# Binder design against a dinitrogenase iron-molybdenum cofactor biosynthesis domain-containing protein from Anaerolineaceae

Target: MKIAFPTQDGEKIYAHLGQARFFKVIEVQDGAVVNTEMREKEVHQHHDDEQEHPPHAHGGHHAHAMFDLLKDCQVLISGGMGTPAFERAREQGLEVILTGERSIEKALQAYLKGVLESDLRRVHAH

Starting binder: SSPAARQRRRRLAEAERRLIRFLRRGNLTRALAEASYRRQARQLEIDPEEAEAFLEILRRVPQ

In silico complex, binder last:
């Protein structure tokens, strides 16, 4: 199984999902870590699409691209996310766990022990 | 209201199908699949007795 963490440094869970430069993806088999990798994600940039558009035109497309990086993952562990991102991740079949734990290693161990809780109050309307 | 309850049941059914799939493919251990379901059932305010019925199904999924 594969577990993803938004991060800037590979050690801490970054609280701003869309601004994280990486997903750290940890593969676990039989309760043991068998691989780790850093997947560079596209940080939202003002390239071709960042004209002022009518409100409501483009909000979902960037979430699609971000979660395509996680198609082979089963779990996303984050400090928080917006409601559209939360809904998009769940539509893709990810289990989203929202935690105050800042250490990737501690969150991973708590998850593997089955004691990592999720706090839906960390889903923000904006 | 009723629409909210219906949405919670749809989300739970999606989680149930996903967990069976992951367990059959070896993507999750049985223990982690059960922990995942309990976590989601609590979040969706599912009756513990109803949640236990699905946990019995998970325990019988062949790998």
């Amino acid at each position: 199984m594969k577990i993803a963490f938004p991060t800037q440094d590979g050690e801490k869970i970054y609280a701003h999902l869309g601004q994280a430069r990486f997903f750290k993806v940890i593969e676990v088999q039989d309760g043991a870590v068998v691989n780790t990798e850093m997947r560079e994600k596209e940080v939202h940039q003002h390239h071709d699409d960042e004209q002022e558009h009518p409100p409501h035109a483009h909000g979902g497309h960037h979430a699609h691209a971000m979660f395509d990086l996680l198609k082979d993952c089963q779990v996303l562990i984050s400090g928080g996310m917006g409601t559209p991102a939360f809904e998009r991740a769940r539509e893709q079949g990810l289990e989203v766990i929202l935690t105050g734990e800042r250490s990737i290693e501690k969150a991973l161990q708590a998850y593997l022990k089955g004691v990592l809780e999720s706090d839906l109050r960390r889903v923000h309307a904006h | 209201s009723s629409p909210a309850a219906r949405q919670r049941r749809r989300r739970l059914a999606e989680a149930e199908r996903r967990l069976i799939r992951f367990l059959r493919r070896g993507n999750l251990t049985r223990a982690l699949a059960e922990a995942s379901y309990r976590r989601q059932a609590r979040q969706l305010e599912i009756d513990p007795e109803e949640a236990e019925a699905f946990l019995e199904i998970l325990r019988r999924v062949p790998q």

All structures and binding outcomes here are computed by a model rather than measured.

## Design 1: asparagine 27 to aspartate, arginine 39 to lysine

Problem: Is any binding penalty predicted from these changes to the binder's loop and second helix?

Solution: Yes, relative to the template, meaning the best design so far, here the starting binder. Neither version has a reliable placement on the target, so contacts cannot explain the penalty.

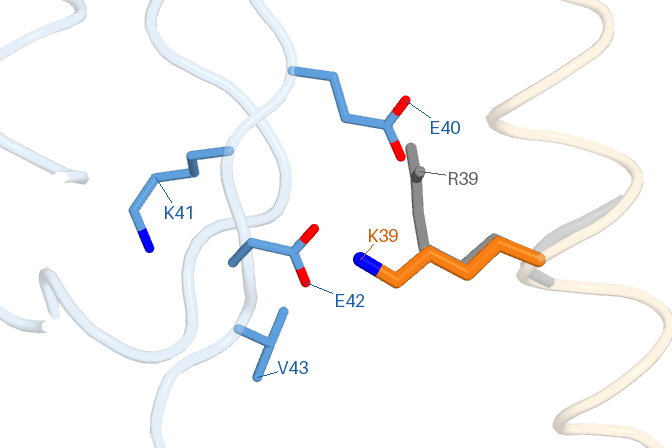
Arginine 39 to lysine near target Glu40, Lys41, Glu42 and Val43, with the old binder overlaid on the new pose (old side chain gray, new orange, target blue). Here and below, any dashes link polar atoms that lie close in one sampled model; only those that persist from model to model count as bonds in the text.

## Design 2: glutamine 43 to aspartate

Problem: True or false: glutamine 43 to aspartate strengthens predicted binding.

Solution: False; it gets weaker. A shorter, negative side chain replaces a neutral amide in the second helix, and the binder's position stays uncertain.

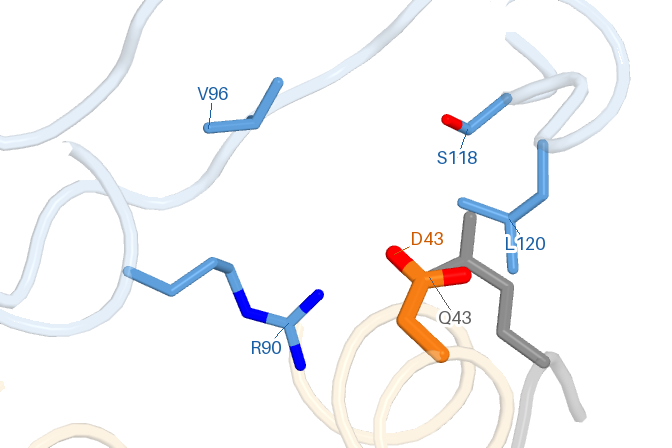
Glutamine 43 to aspartate, with target Arg90, Val96, Ser118 and Leu120.

## Design 3: arginine 39 to methionine

Problem: What's the verdict on arginine 39 to methionine?

Solution: Unfavorable, with weaker predicted binding. Methionine keeps a long, flexible side chain but drops the charge. Without a dependable pose, the cause is unclear.

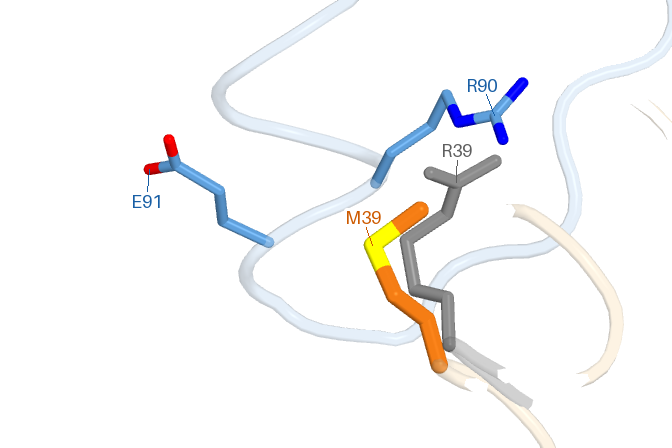
Arginine 39 to methionine, old binder overlaid, with target Arg90 and Glu91.

## Design 4: leucine 28 to phenylalanine

Problem: Does leucine 28 to phenylalanine carry a predicted binding penalty?

Solution: None to speak of, and no bonus either. This loop position stays hydrophobic, and the larger ring does not settle the binder onto the target.

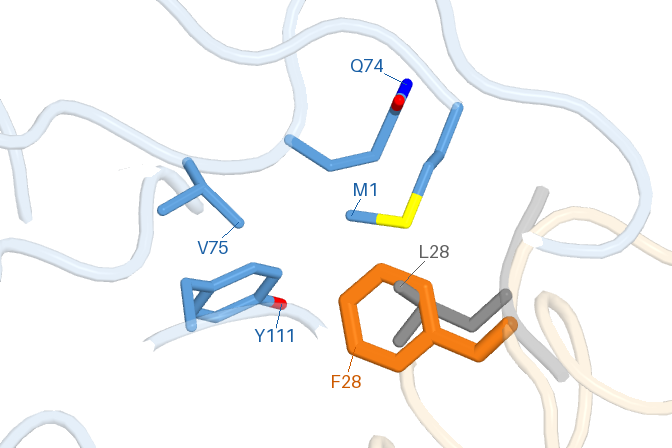
Leucine 28 to phenylalanine, with target Met1, Gln74, Val75 and Tyr111.

## Design 5: asparagine 27 to glycine, leucine 32 to tyrosine

Problem: True or false: this pair strengthens modelled binding.

Solution: False; it weakens. Glycine allows more flexibility in the loop and tyrosine adds bulk to the second helix, but their effects cannot be separated, and docking remains unresolved.

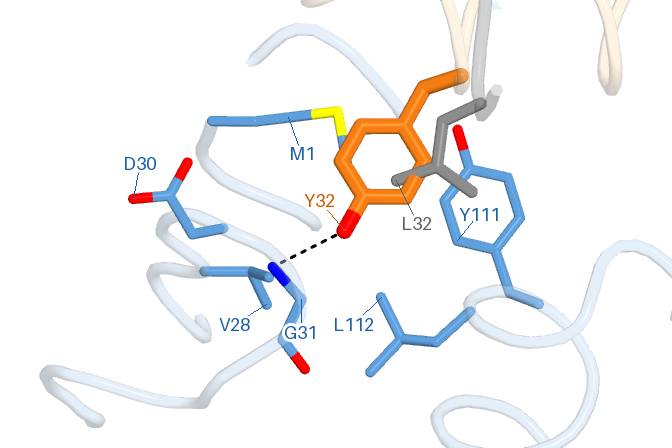
Leucine 32 to tyrosine, with target Met1, Val28, Asp30, Gly31, Tyr111 and Leu112.

## Design 6: leucine 28 to glutamine, arginine 42 to lysine

Problem: What's the verdict on these two changes?

Solution: Unfavorable; binding is expected to weaken. The loop residue turns polar, while the second helix swaps one positive residue for another. No trustworthy contacts point to either as the cause.

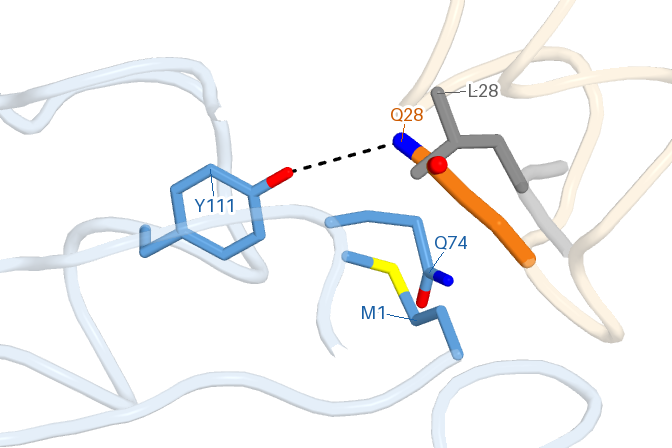
Leucine 28 to glutamine, with target Met1, Gln74 and Tyr111.

## Design 7: arginine 18 to leucine

Problem: Any binding penalty from arginine 18 to leucine?

Solution: Yes, a penalty is predicted. This site in the first helix loses its charge and its side-chain hydrogen-bond donors, though the pose is too uncertain to identify a lost partner.

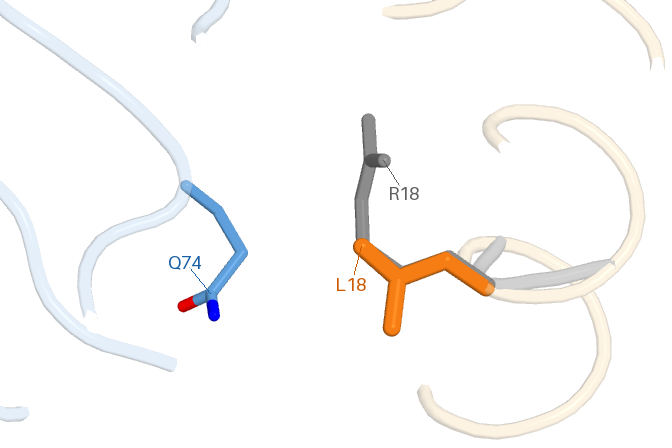
Arginine 18 to leucine, old binder overlaid, with target Gln74.

## Design 8: glutamate 14 to arginine

Problem: True or false: glutamate 14 to arginine strengthens binding in the model.

Solution: False; predicted binding falls. The charge reversal makes an arginine-rich first helix still more positive, but no reliable interface is available to explain the result.

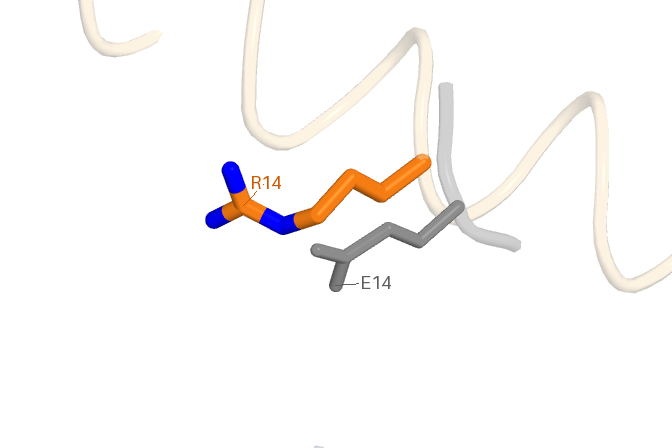
Glutamate 14 to arginine, with no target residue close enough to draw.

## Design 9: arginine 42 to glutamine

Problem: What's the verdict on arginine 42 to glutamine?

Solution: Unfavorable, with poorer computed binding. The second helix loses a positive charge, and the model again finds no convincing placement. The starting binder remains the template.

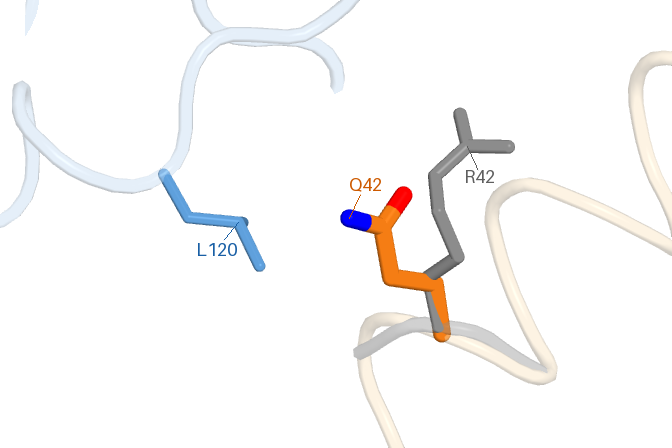
Arginine 42 to glutamine, old binder overlaid, with target Leu120.

## Design 10: arginine 11 to tyrosine

Problem: Any predicted binding penalty from arginine 11 to tyrosine?

Solution: None; it's a large bonus. The binder now has a well-defined pose, with Tyr11 in its first helix lying against Arg90 and Glu91 of a target helix. An aromatic ring can rest on the hydrocarbon stems of such charged residues, whereas the old arginine may have been repelled by target Arg90. This design becomes the template.

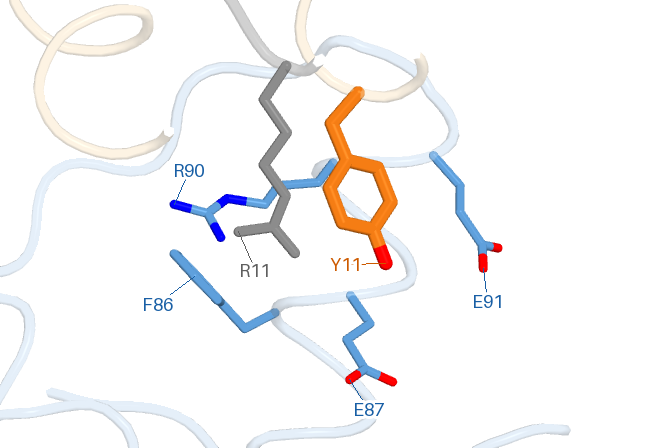
Arginine 11 to tyrosine, with target Phe86, Glu87, Arg90 and Glu91.

## Design 11: asparagine 27 to glutamine

Problem: True or false: asparagine 27 to glutamine strengthens predicted binding.

Solution: False; it gets weaker. In the template, loop residue Asn27 forms a backbone-to-backbone hydrogen bond with target Met1. The longer Gln27 rests against target Gln74 instead, and the binder shifts.

Binder Ala35 now meets target Gly114, and binder Arg39 reaches target Ile97 and the Leu116 backbone. However, binder Tyr11 and Glu14 leave target Glu91, and binder Arg18 loses its hydrogen bond to the target's Leu70 backbone. The gains apparently fail to cover the losses, and the template stays.

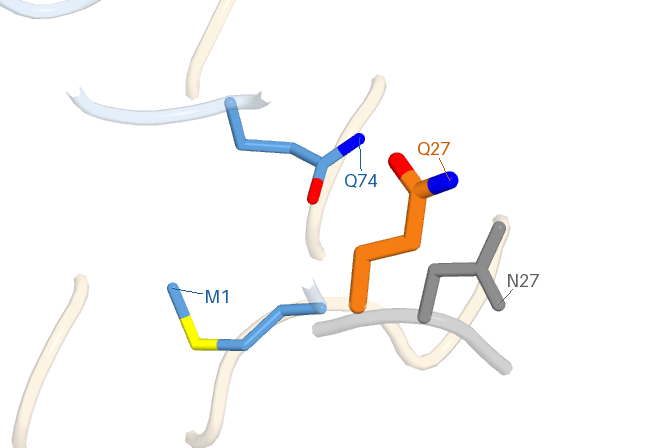
Asparagine 27 to glutamine, with target Met1 and Gln74.

## Design 12: alanine 15 to serine

Problem: What's the verdict on alanine 15 to serine?

Solution: Neutral; predicted binding is about the same. Ala15, in the first helix, only grazes target Gly93, and the more polar serine finds no lasting partner.

The pose moves, again costing the contacts with target Glu91 and the Leu70 backbone. In exchange, binder Tyr11 lies against target Phe86 and hydrogen-bonds to Glu87, while binder Glu14 forms a salt bridge with target Arg90. The trade seems roughly even, and serine is not kept.

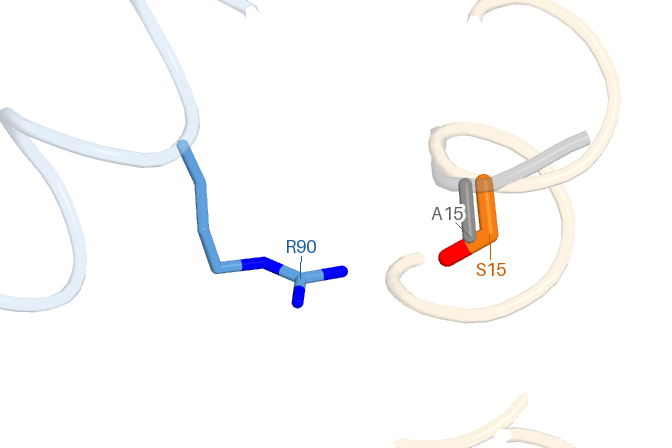
Alanine 15 to serine, old binder overlaid, with target Arg90.

## Design 13: arginine 18 to threonine, glutamine 40 to glutamate

Problem: Any binding penalty from this pair?

Solution: Yes, the model predicts one. Binder Arg18 hydrogen-bonds to the backbone of target Leu70, Lys71, Cys73 and Gln92 and lies along Gly93 and Leu94. Its long side chain and spread of donors suit backbone carbonyls, whereas the short threonine just brushes Gly93. In the second helix, position 40 trades contact with target Glu95 for a salt bridge with target Arg90.

As the binder shifts, its Tyr11 gains target Phe86, Glu87 and Arg90, but Tyr11 and Glu14 leave target Glu91, and its Phe22 leaves target Asp72. Losing the arginine's network is a plausible cause, though neither change is isolated. Both are discarded.

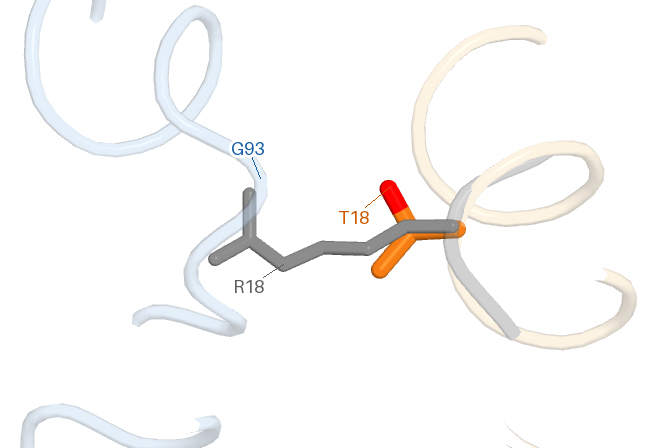
Arginine 18 to threonine, old binder overlaid, with target Gly93.

## Design 14: arginine 18 to tyrosine, phenylalanine 22 to tyrosine

Problem: True or false: these two changes in the first helix strengthen modelled binding.

Solution: False; it is essentially unchanged. Binder Tyr18 gives up the arginine's network but keeps contact with target Gly93 and hydrogen-bonds to the Glu91 backbone. Binder Phe22 covered target Asp72, Cys73 and Gln74; Tyr22 retains Gln74 and adds a hydrogen bond to the Gly93 backbone.

In the shifted pose, binder Tyr11 gains target Phe86 and Glu87. It and binder Glu14 lose target Glu91, and binder Asn27 loses its bond to target Met1. Large side chains that still reach the target's backbone may compensate for the missing arginine. The template is unchanged.

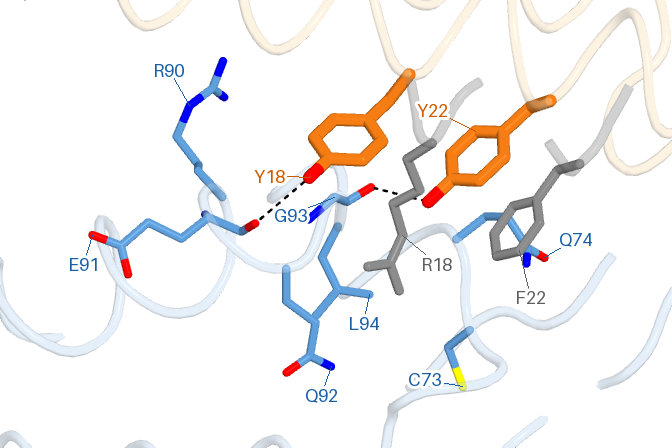
Arginine 18 and phenylalanine 22 to tyrosine, with target Cys73, Gln74 and Arg90 through Leu94.

## Design 15: alanine 15 to glutamate, leucine 32 to isoleucine

Problem: What's the verdict on this combination?

Solution: Strongly unfavorable, with far weaker predicted binding. The binder no longer docks reliably. Its Ala15 sat at the edge of target Gly93, where glutamate may be too large or too charged. Its Leu32 nestled against target Met1, Tyr111 and Leu112, where isoleucine's branch near the backbone may fit poorly. Either or both could be responsible, and neither is kept.

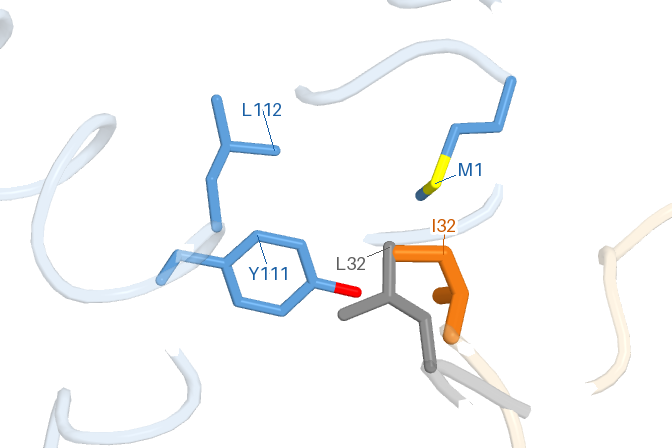
Leucine 32 to isoleucine, with target Met1, Tyr111 and Leu112.

## Design 16: asparagine 27 to glutamine, leucine 32 to methionine

Problem: Any predicted binding penalty from these changes together?

Solution: None; it's a bonus. Binder Gln27 only skims target Met1, without the asparagine's backbone hydrogen bond. Binder Met32 keeps contact with target Met1 and Tyr111 but gives up Leu112. Farther along the second helix, binder Gln43 gains a hydrogen bond to target Ser118.

Gln27 alone was unfavorable on this same template, so methionine makes the difference in its company, perhaps because a flexible, unbranched side chain lets the helix settle. Met32 is not tested alone, so the gain belongs to the pair. Both are carried forward.

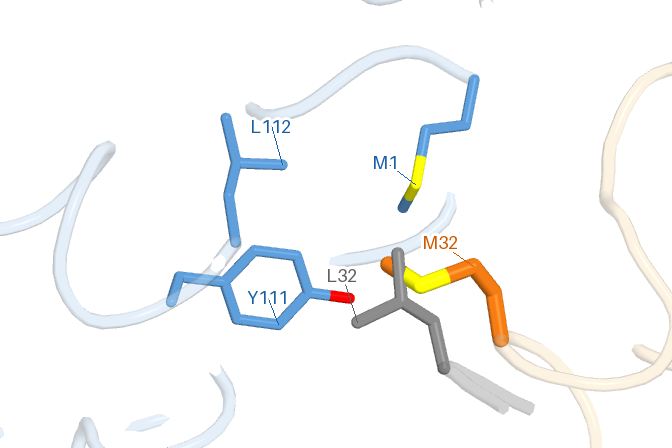
Leucine 32 to methionine, with target Met1, Tyr111 and Leu112.

## The final design

Design 16 is the best overall, combining Tyr11, Gln27 and Met32. Its predicted binding is far better than the starting binder's, and its modelled interface is well defined.

Final binder: SSPAARQRRRYLAEAERRLIRFLRRGQLTRAMAEASYRRQARQLEIDPEEAEAFLEILRRVPQ

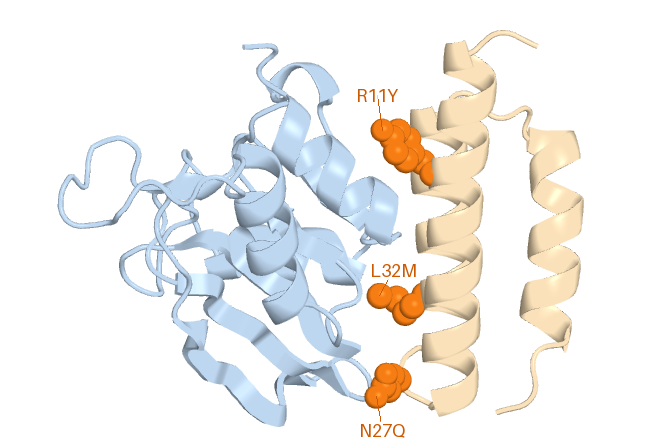
The final complex, with the target pale blue, the binder pale orange and the changed side chains as orange spheres.

## What this target wants

In the binder's first helix, the predictions favor tyrosine at 11 against target Arg90 and Glu91, the clearest single gain, with Glu14 alongside. They favor a small residue at 15, a long hydrogen-bond donor at 18 to reach the target's backbone, and an aromatic ring at 22 over target Gln74. Arginine and phenylalanine fill the last two roles, and a pair of tyrosines does about as well.

Around target Met1, Gln74 and Tyr111, the favored design places hydrophobic Leu28 and Met32, the latter paired with Gln27. The rest of its second helix is largely polar: Ser36 hydrogen-bonds to target Gln74 and Glu95, and Arg39 forms a salt bridge with target Glu95 and a hydrogen bond with Tyr111. Binder Gln40 rests on target Glu95, Gln43 meets target Ser118 and Leu120, and Leu44 leans on target Arg90. These roles come from the final pose and are not individually tested in it.

The predictions disfavor Gln27 without Met32, Thr18 with Glu40, and especially Glu15 with Ile32. Arg14, Leu18, Met39, Gln42 and Asp43 also fare worse, but only in a binder lacking a reliable pose, so those warnings are more tentative.